The target is a phosphohistidine phosphatase from Weeksellaceae: MKTIYLIRHAEAEHPENIEDFDRPLSENGHQEARKMAKHLVDSGCNIEGFFTSPAKRAATTCRYFAETFGNREVTKVVDLYEPLLTDIISTIANLKITCNSIAIFSHNNGITEFGKSIDESTPDFPTCGVGIYEINTNAWRNFQEAEGKLVNFFKPKDI

The starting design is an 85-residue minibinder: MSRFDEDSADGFLPRRNENGEPTMSVRELRNLFAPDPVVGAKFEAILERFGAADADEVPFTEELREALDALEREAIERKRARRAR

Backbone model:
């Protein structure tokens, strides 16, 4: 059994003269990330590996979660920035992940499409939305071939 | 010990060794840069410059931070160029 925590970055600002890659979280986005990270810990979630788009807004969101889970290491993955569905699939299959539960911090619409590819009941991801997927496999390399289910979905407005 | 700092949140996050000195995991950095062969080769050259080609961790200095920031942006630009084709 493998578990994926699929997480869209928290709300970000759109300041003038700032490149998309460098857009920071909004004040509300910082609050969303803190509250959701605490919510996952309080819910008994177990995240062993933390993987993020290197874009500022995603990496910052991921850092809140990693710190809240006990100052865990964060791995940046270029292909999680502006991803196609296939970029997310390839990332998970090819990173030689050794743990059984991971969080993936990334961007729409690729993150929503990926979630729906595992379980069509996946809703559209709001910022800082969390989809929790259980995949019936022993190996990350072939997780795409295995049966997967959405077991929970958390939205900032509902916590 | 307030770690909430927007500038530190958008950069590489070092860890602390047993002496309290900031370091970065070479394996994590290699995972970020190696998938693109051009960027990966430049990353290995950075490790050589910092005396860390065979190390598990590299001291995190301002010089290293600047080099890694520049390389990360190059990796993103190269991904976008591949996508546009």
């Amino acid at each position: 059994m493998k578990t994926i925590y699929l997480i869209r970055h928290a709300e970000a600002e759109h300041p003038e003269n700032i490149e998309d890659f460098d857009r920071p979280l909004s004040e509300n986005g910082h609050q969303e990330a803190r509250k959701m990270a605490k919510h996952l810990v309080d819910s008994g979630c177990n995240i062993e590996g933390f993987f993020t788009s290197p874009a500022k807004r995603a990496a910052t969101t991921c850092r809140y979660f990693a710190e809240t889970f006990g100052n865990r290491e964060v791995t940046k993955v270029v292909d999680l920035y502006e991803p196609l569905l296939t970029d997310i699939i390839s990332t998970i299959a090819n990173l030689k992940i050794t743990c059984n539960s991971i969080a993936i911090f990334s961007h729409n619409n690729g993150i929503t499409e990926f979630g729906k590819s595992i379980d069509e009941s996946t809703p559209d991801f709001p910022t800082c939305g969390v989809g929790i997927y259980e995949i019936n496999t022993n190996a990350w390399r072939n997780f795409q071939e295995a049966e997967g289910k959405l077991v929970n979905f958390f939205k900032p407005k509902d916590i | 010990m307030s770690r909430f700092d927007e500038d530190s949140a958008d950069g590489f996050l070092p860890r602390r060794n047993e002496n309290g000195e900031p370091t970065m995991s070479v394996r994590e950095l290699r995972n970020l840069f190696a998938p693109d062969p051009v960027v990966g080769a430049k990353f290995e050259a950075i490790l050589e410059r910092f005396g860390a080609a065979d190390a598990d961790e590299v001291p995190f200095t301002e010089e290293l931070r600047e080099a890694l920031d520049a390389l990360e942006r190059e990796a993103i630009e190269r991904k976008r160029a591949r996508r546009a084709r």

The site combines the target's aromatic Phe21, Tyr64 and Tyr81 and aliphatic Val77 and Val78 with charged residues such as Arg63, Lys76, Asp79 and Glu82. The binder's N-terminal loop lies by target Arg63 and Tyr64, its helix 1 by Lys76 and Val77, and its helix 3 across Phe21 and the stretch from Val78 to Asp87.

All structures and outcomes here come from a prediction model and may not reflect real binding. Each variant substitutes binder residues in the parent, the best design so far, and is compared with it.

## Variant 1

Are Glu6Pro, Phe12Leu and Lys79His together likely to harm binding?

Prediction: Yes, likely harmful. In the parent, loop residues Glu6 and Phe12 only graze the target, while Lys79 in helix 3 lies against target Val78 and Asp79 and forms a salt bridge with Asp87. The variant has no reliable placement, so its contacts cannot assign blame. The starting design remains the parent.

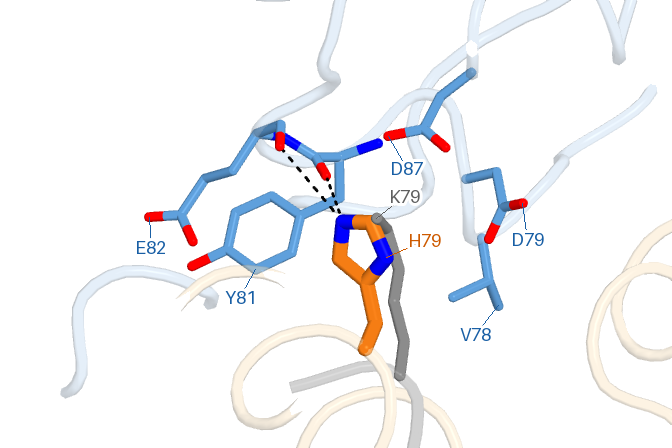
Lys79His near target Val78, Asp79 and Asp87, with the old side chain gray, the new one orange and target residues blue. Only one of the repeated predictions is pictured each time, with dashes for its possible hydrogen bonds; the description keeps to bonds found in a majority of the models.

## Variant 2

Is the variant with Leu13Ala, Glu28Phe and Leu32Phe predicted to be the better binder?

Prediction: No, predicted comparable. Ala13 loses the loop's contact with target Arg63. In helix 1, Phe28 removes a negative charge from beside target Glu73, and Phe32 keeps target Lys76 while trading Val77 for Val78. Gains and losses may cancel, and the parent stays.

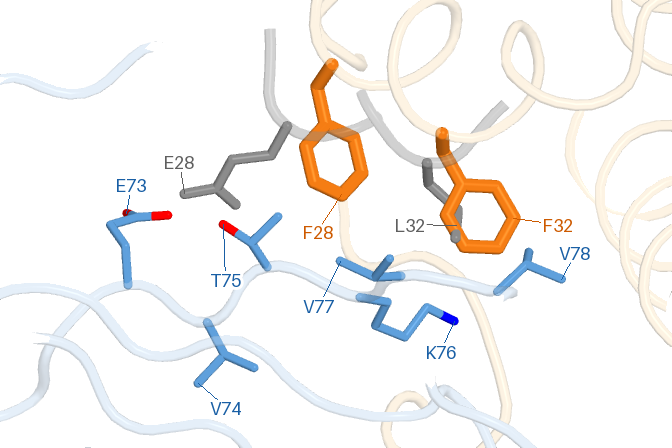
Leu32Phe and Glu28Phe near target Glu73, Lys76, Val77 and Val78.

## Variant 3

Are Leu13Glu, Ala75Trp and Arg83His expected to leave affinity intact?

Prediction: No, affinity drops sharply. The parent's Arg83 in helix 3 hydrogen-bonds to the backbone of target Glu82, touches Leu84 and pairs with Asp87. Histidine is shorter and mostly neutral, while Trp75 adds bulk near target Val78 and Glu13 puts a charge where leucine met target Arg63. With no dependable pose, the cause is unresolved, and all are dropped.

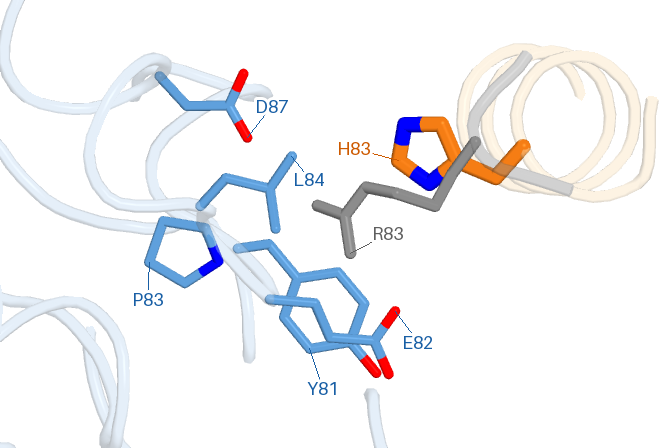
Arg83His near target Glu82, Leu84 and Asp87, with the variant laid onto the parent's pose.

## Variant 4

Would the Phe12Leu variant be predicted to bind less well than the parent?

Prediction: Yes, less well. Either side chain only brushes target Lys76. Binder Leu13 gains contact with that lysine, but binder Phe4 leaves target Tyr64. The ring at position 12 may help organize the loop, and it is kept.

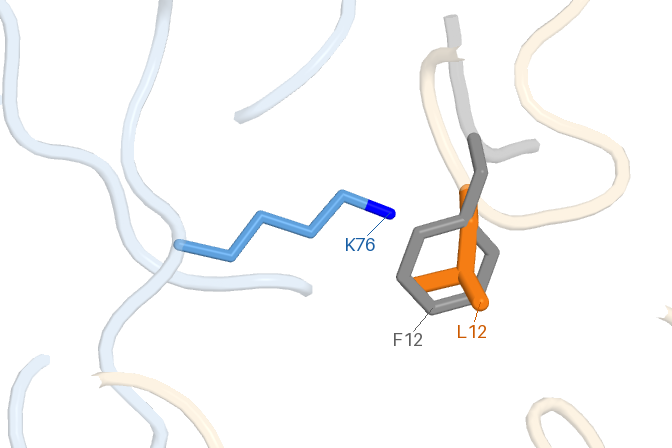
Phe12Leu beside target Lys76.

## Variant 5

Are Ala9Lys, Leu32Tyr and Lys79His together likely to harm binding?

Prediction: No, likely very beneficial. Where Ala9 hardly reached the target, Lys9 lies along Arg63 and Tyr64 and forms a salt bridge with Glu67. Tyr32 keeps leucine's contacts with target Lys76 and Val77, and its larger ring adds Pro54 and Val78. His79 gives up the salt bridge to target Asp87 but hydrogen-bonds to Asp79 and the backbone of Tyr81.

Broader packing and new polar contacts plausibly contribute, though no single substitution can take the credit. All three enter the new parent.

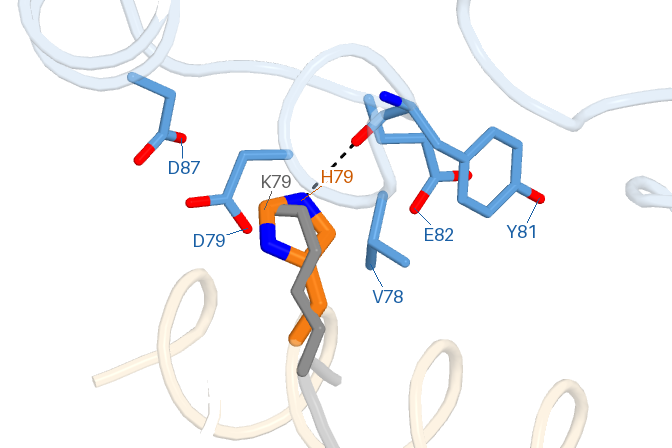
Lys79His near target Asp79, Tyr81 and Asp87.

## Variant 6

Is the variant with Met1Asp, Tyr32His and Arg82Lys predicted to be the better binder?

Prediction: No, predicted much worse. Histidine offers a smaller, more polar ring to the target patch that Tyr32 covers, from Pro54 to Val78. Lys82 keeps the charge with which arginine paired with target Asp79, and Met1 was only marginally involved. Position 32 is a reasonable suspect, but the model finds no clear pose to check. The parent stays.

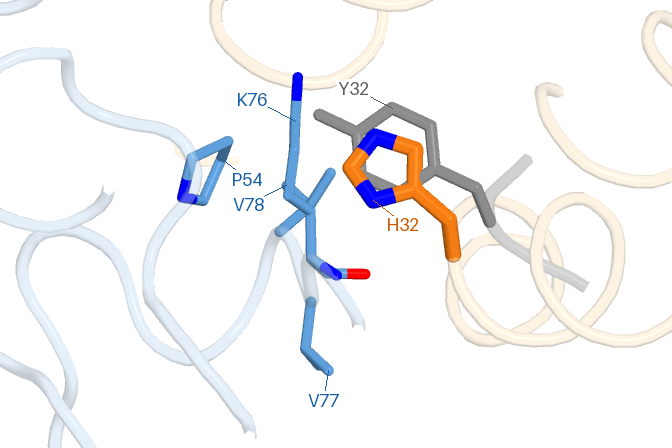
Tyr32His near target Pro54, Lys76, Val77 and Val78.

## Variant 7

Are Lys9Pro, Tyr32Leu and His79Arg expected to leave affinity intact?

Prediction: No, affinity falls steeply. Pro9 loses the contacts with target Arg63, Tyr64 and Glu67, and Leu32 retains only target Lys76. Arg79 forms salt bridges with target Asp79 and Asp87, yet these apparently cannot offset the losses. None is carried forward.

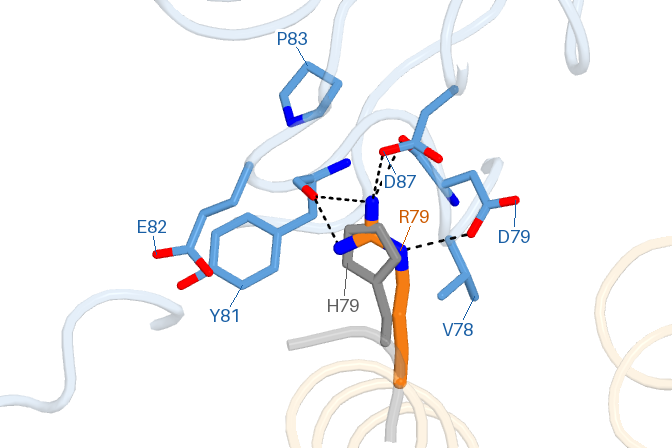
His79Arg near target Asp79, Tyr81 and Asp87.

## Variant 8

Would the Gly11Lys variant be predicted to bind less well than the parent?

Prediction: No, about as well. Gly11 in the loop skims target Arg63 and Lys76, whereas lysine reaches target Asp22 to form a salt bridge. Such a pair may gain little, since both charges must give up some contact with water. Glycine stays.

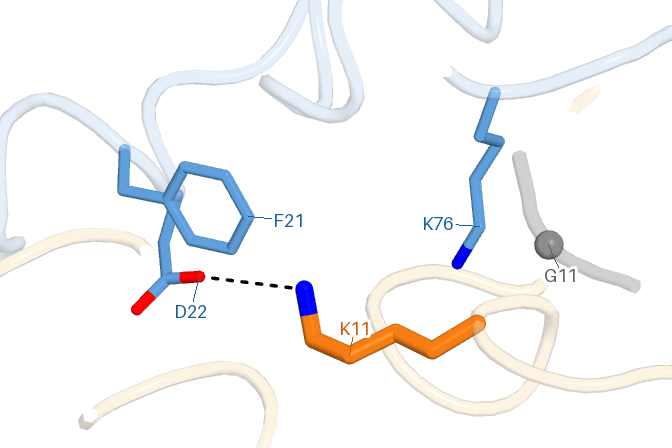
Gly11Lys near target Phe21, Asp22 and Lys76.

## Variant 9

Is Glu6Pro likely to harm binding?

Prediction: No, likely beneficial. Glu6 has no lasting partner, while Pro6 rests against target His30 and Tyr64. Binder Gly11 also gains a backbone hydrogen bond to target Lys76. Proline stacks well on aromatic rings and restricts the backbone, which may steady the loop. It was part of the weaker variant 1, but tested alone on this parent it helps, and it joins the new parent.

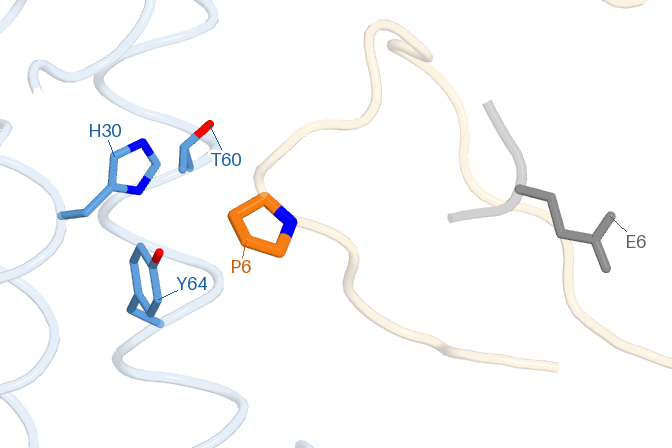
Glu6Pro near target His30, Thr60 and Tyr64, with the old binder laid onto the new pose.

## Variant 10

With Pro6 in place, is the Phe12Leu variant predicted to be the better binder?

Prediction: No, predicted much worse. Leucine still contacts target Lys76, as the ring did, but binder Gly11 loses its hydrogen bond to that residue. Binder Arg3 picks up target Phe21, Pro54 and Lys56, suggesting a rearranged loop. Phe12 may matter for loop shape as much as for direct contact, and it stays.

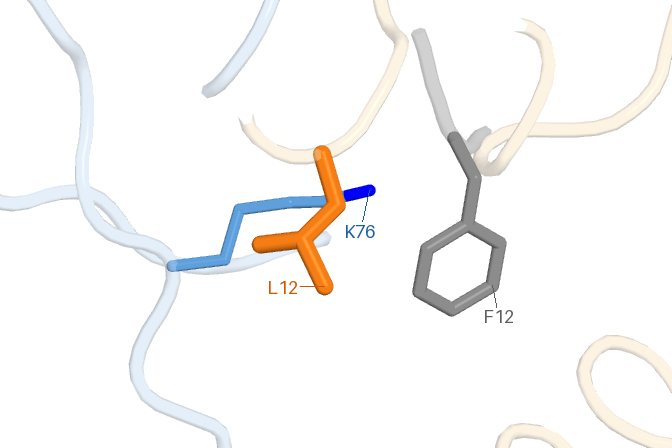
Phe12Leu next to target Lys76.

## Variant 11

Is Ala75Leu expected to leave affinity intact?

Prediction: Yes, affinity is essentially intact. Leucine in helix 3 reaches target Val78, which alanine only grazed. However, binder Tyr32 trades target Val77 and Val78 for Pro54, and binder Arg73 leaves target Phe21. The extra bulk seems merely to redistribute the packing, so Ala75 stays.

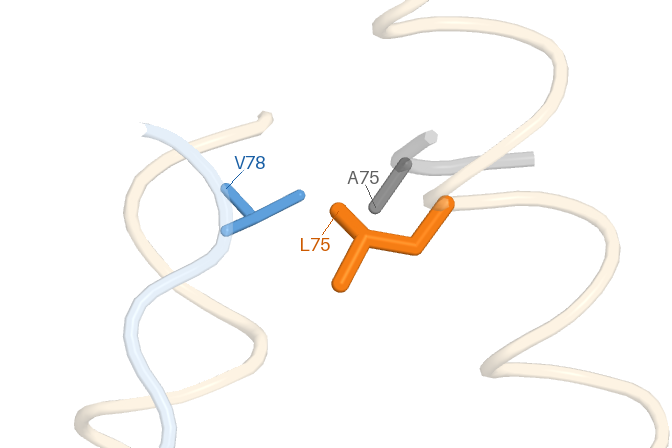
Ala75Leu beside target Val78.

## Variant 12

Would the variant with Asp7Asn, Phe12Leu and Ala75Leu be predicted to bind less well than the parent?

Prediction: Yes, far less well. Position 7 has no steady partner before or after, and Leu75 again meets target Val78. Leu12 leaves target Lys76 and only brushes Arg63. Since Ala75Leu alone is neutral and Phe12Leu alone is costly in the predictions, the lost ring is the likeliest cause. The parent is unchanged.

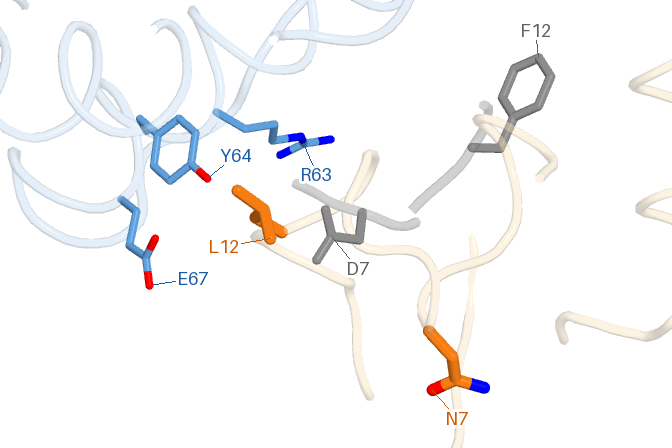
Phe12Leu and Asp7Asn with target Arg63, Tyr64 and Glu67, the old binder laid onto the new pose.

## Variant 13

Are Asp7Asn, Asp10Ser and Phe12Leu together likely to harm binding?

Prediction: Yes, likely very harmful. Loop positions 7 and 10 make no stable target contact in either design. Leu12 only skims target Lys76 and Val77, and binder Gly11 again loses its hydrogen bond. Removing the negative charges does not appear to make up for the missing ring, and the variant is set aside.

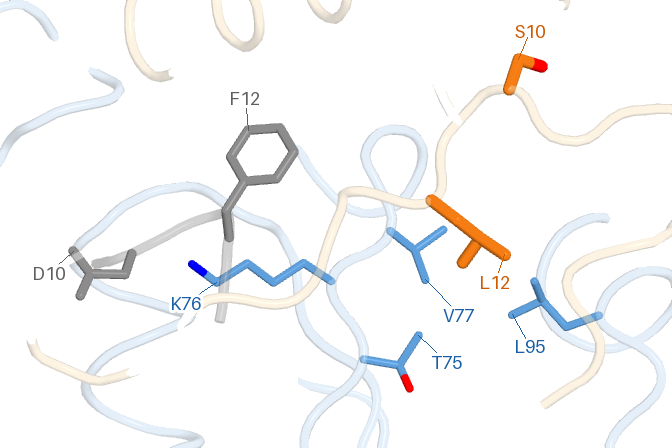
Phe12Leu and Asp10Ser with target Thr75, Lys76 and Val77, the old binder laid onto the new pose.

## Variant 14

Is the variant with Leu13Tyr, Arg15Asn and Glu72Leu predicted to be the better binder?

Prediction: No, predicted far worse. Leu72 in helix 3 still touches target Phe21 but cannot form glutamate's salt bridge with Lys76. Tyr13 moves from target Arg63 to Lys76, which binder Phe12 no longer contacts, and Asn15 in strand 1 loses a faint contact with target Glu73. The disruption around that lysine may explain the decline. The parent stays.

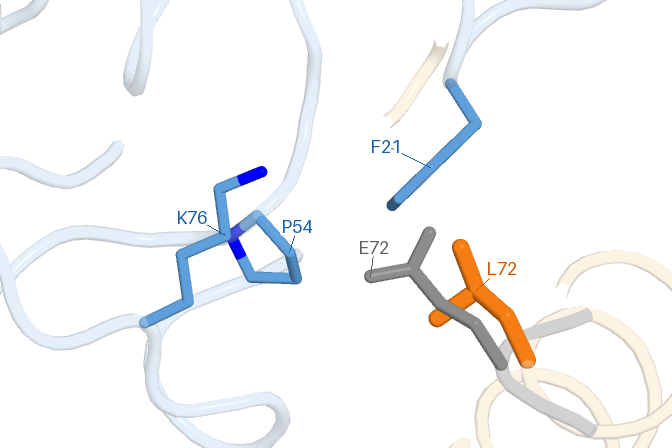
Glu72Leu near target Phe21, Pro54 and Lys76.

## Variant 15

Are Phe12Leu, Ile76Ala and Arg80Tyr expected to leave affinity intact?

Prediction: No, affinity drops greatly. In helix 3, Ala76 still meets target Phe21 and Tyr81, though with a smaller side chain. Tyr80 touches target Glu82 but loses arginine's salt bridge to it and the contact with Tyr81. Leu12 loosens from target Lys76 and could account for the drop alone, so the cost of the helix substitutions is unknown. None is kept.

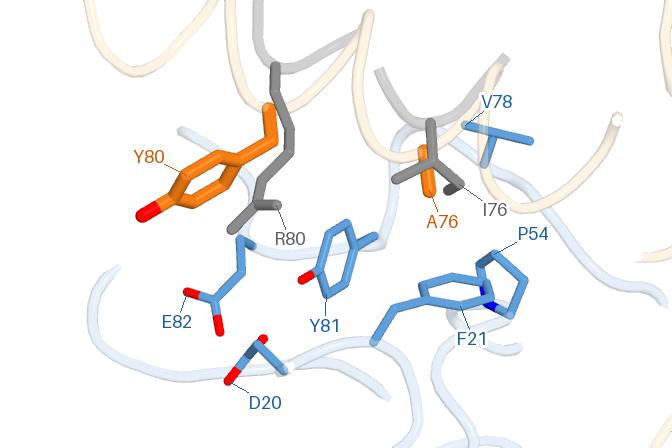
Ile76Ala and Arg80Tyr near target Phe21, Tyr81 and Glu82.

## Variant 16

Would the variant with Lys9Gln, Leu13Pro and Ile76Leu be predicted to bind less well than the parent?

Prediction: No, about as well. In this parent Lys9 only grazes target Lys56, so Gln9 gives up little, while Pro13 loses target Arg63. Leu76 keeps target Phe21 and Tyr81 and adds Val78. The binder shifts position, its Asp10 pairing with target Lys56 as its Glu72 releases target Lys76. These exchanges may balance, and the parent stays.

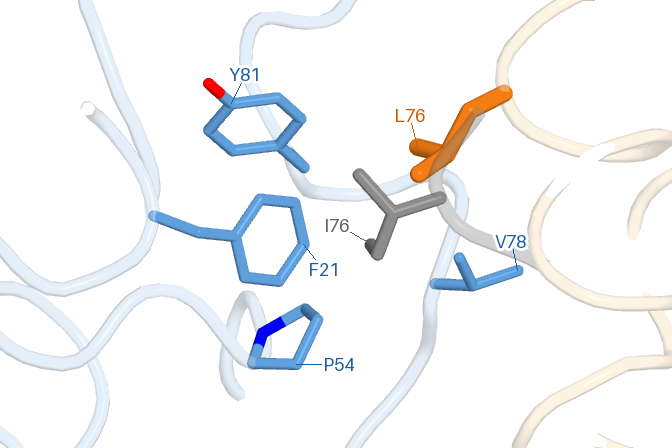
Ile76Leu near target Phe21, Val78 and Tyr81.

## Variant 17

Are Phe4Ala, Glu72Asp and Arg85His together likely to harm binding?

Prediction: Yes, likely very harmful. Ala4 loses the loop's ring contacts with target Thr60, Arg63 and Tyr64. Asp72 keeps its charge but, being shorter, misses target Lys76 and scarcely reaches Phe21. Terminal position 85 has no steady partner either way. Either of the first two could be responsible, and all are dropped.

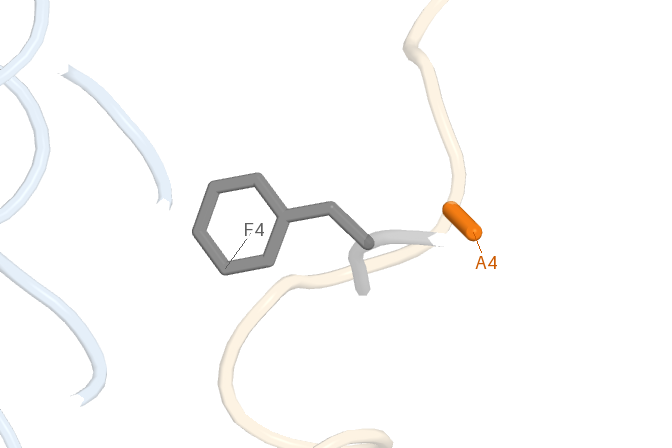
Phe4Ala, with the old binder laid onto the new pose and no target residue close enough to draw.

## Variant 18

Is the Leu13Glu variant predicted to be the better binder?

Prediction: No, predicted worse. Leu13 lies against target Arg63, but glutamate finds no steady partner despite its complementary charge. Binder Arg3 gains contacts, while binder Glu72 loses its salt bridge to target Lys76 and binder Arg73 leaves target Phe21. Alanine and proline also lose target Arg63 in comparable variants, so the added charge may be what unsettles the interface. Leu13 stays.

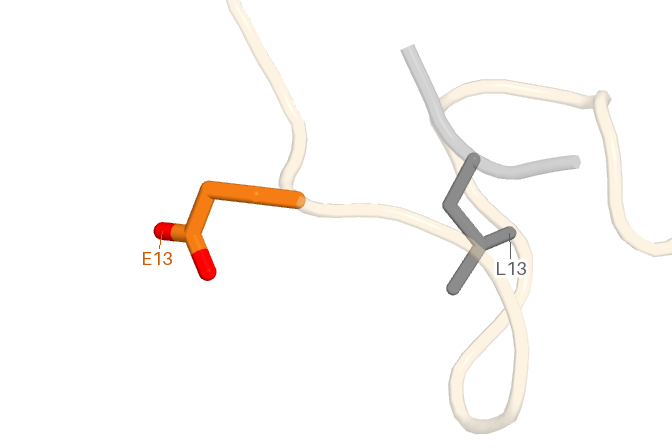
Leu13Glu, with the old binder laid onto the new pose and no target residue near enough to show.

## The resulting design

The best design is variant 9, which carries Glu6Pro, Ala9Lys, Leu32Tyr and Lys79His. It is predicted to bind far better than the starting design, with a confidently modelled interface.

Its sequence is: MSRFDPDSKDGFLPRRNENGEPTMSVRELRNYFAPDPVVGAKFEAILERFGAADADEVPFTEELREALDALEREAIERHRARRAR

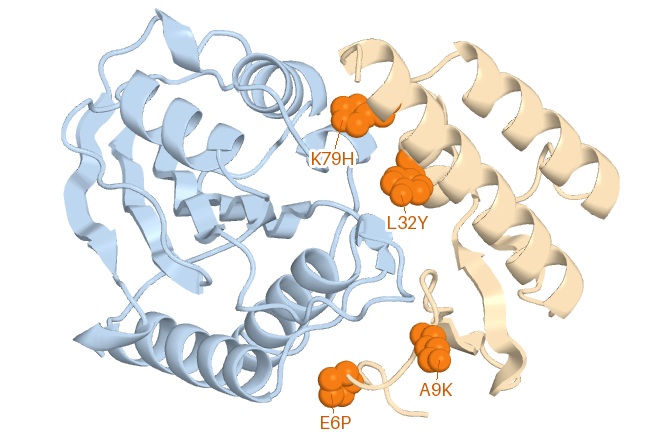
The final complex, with the target pale blue, the binder pale orange and side chains that differ from the start as orange spheres.

## What this target wants

In the binder's loop, the predictions favor rings: Phe4 against target Thr60, Arg63 and Tyr64, Pro6 against target His30 and Tyr64, and Phe12 beside target Lys76. Positions 6 and 12 have the firmest support, from single substitutions. In helix 1, they favor a large aromatic side chain, Tyr32, over target Lys76, Val77 and Val78.

Along helix 3, the favored design has the long acidic Glu72 reaching target Lys76 and an aliphatic residue at 76 between target Phe21 and Tyr81. Binder His79 hydrogen-bonds to target Asp79 and the Tyr81 backbone, Arg73 pairs with target Asp22, and Arg80 and Arg83 pair with target Glu82. These choices and Tyr32 rest on combined substitutions or modelled contacts alone, so they are less certain.

The predictions argue against leucine at binder position 12 and glutamate at 13, and more tentatively against shrinking 4 or 32 or replacing Glu72. An extra salt bridge from position 11 or extra bulk at 75 brings no predicted gain, so a new contact is best judged alongside what happens to the rest of the interface.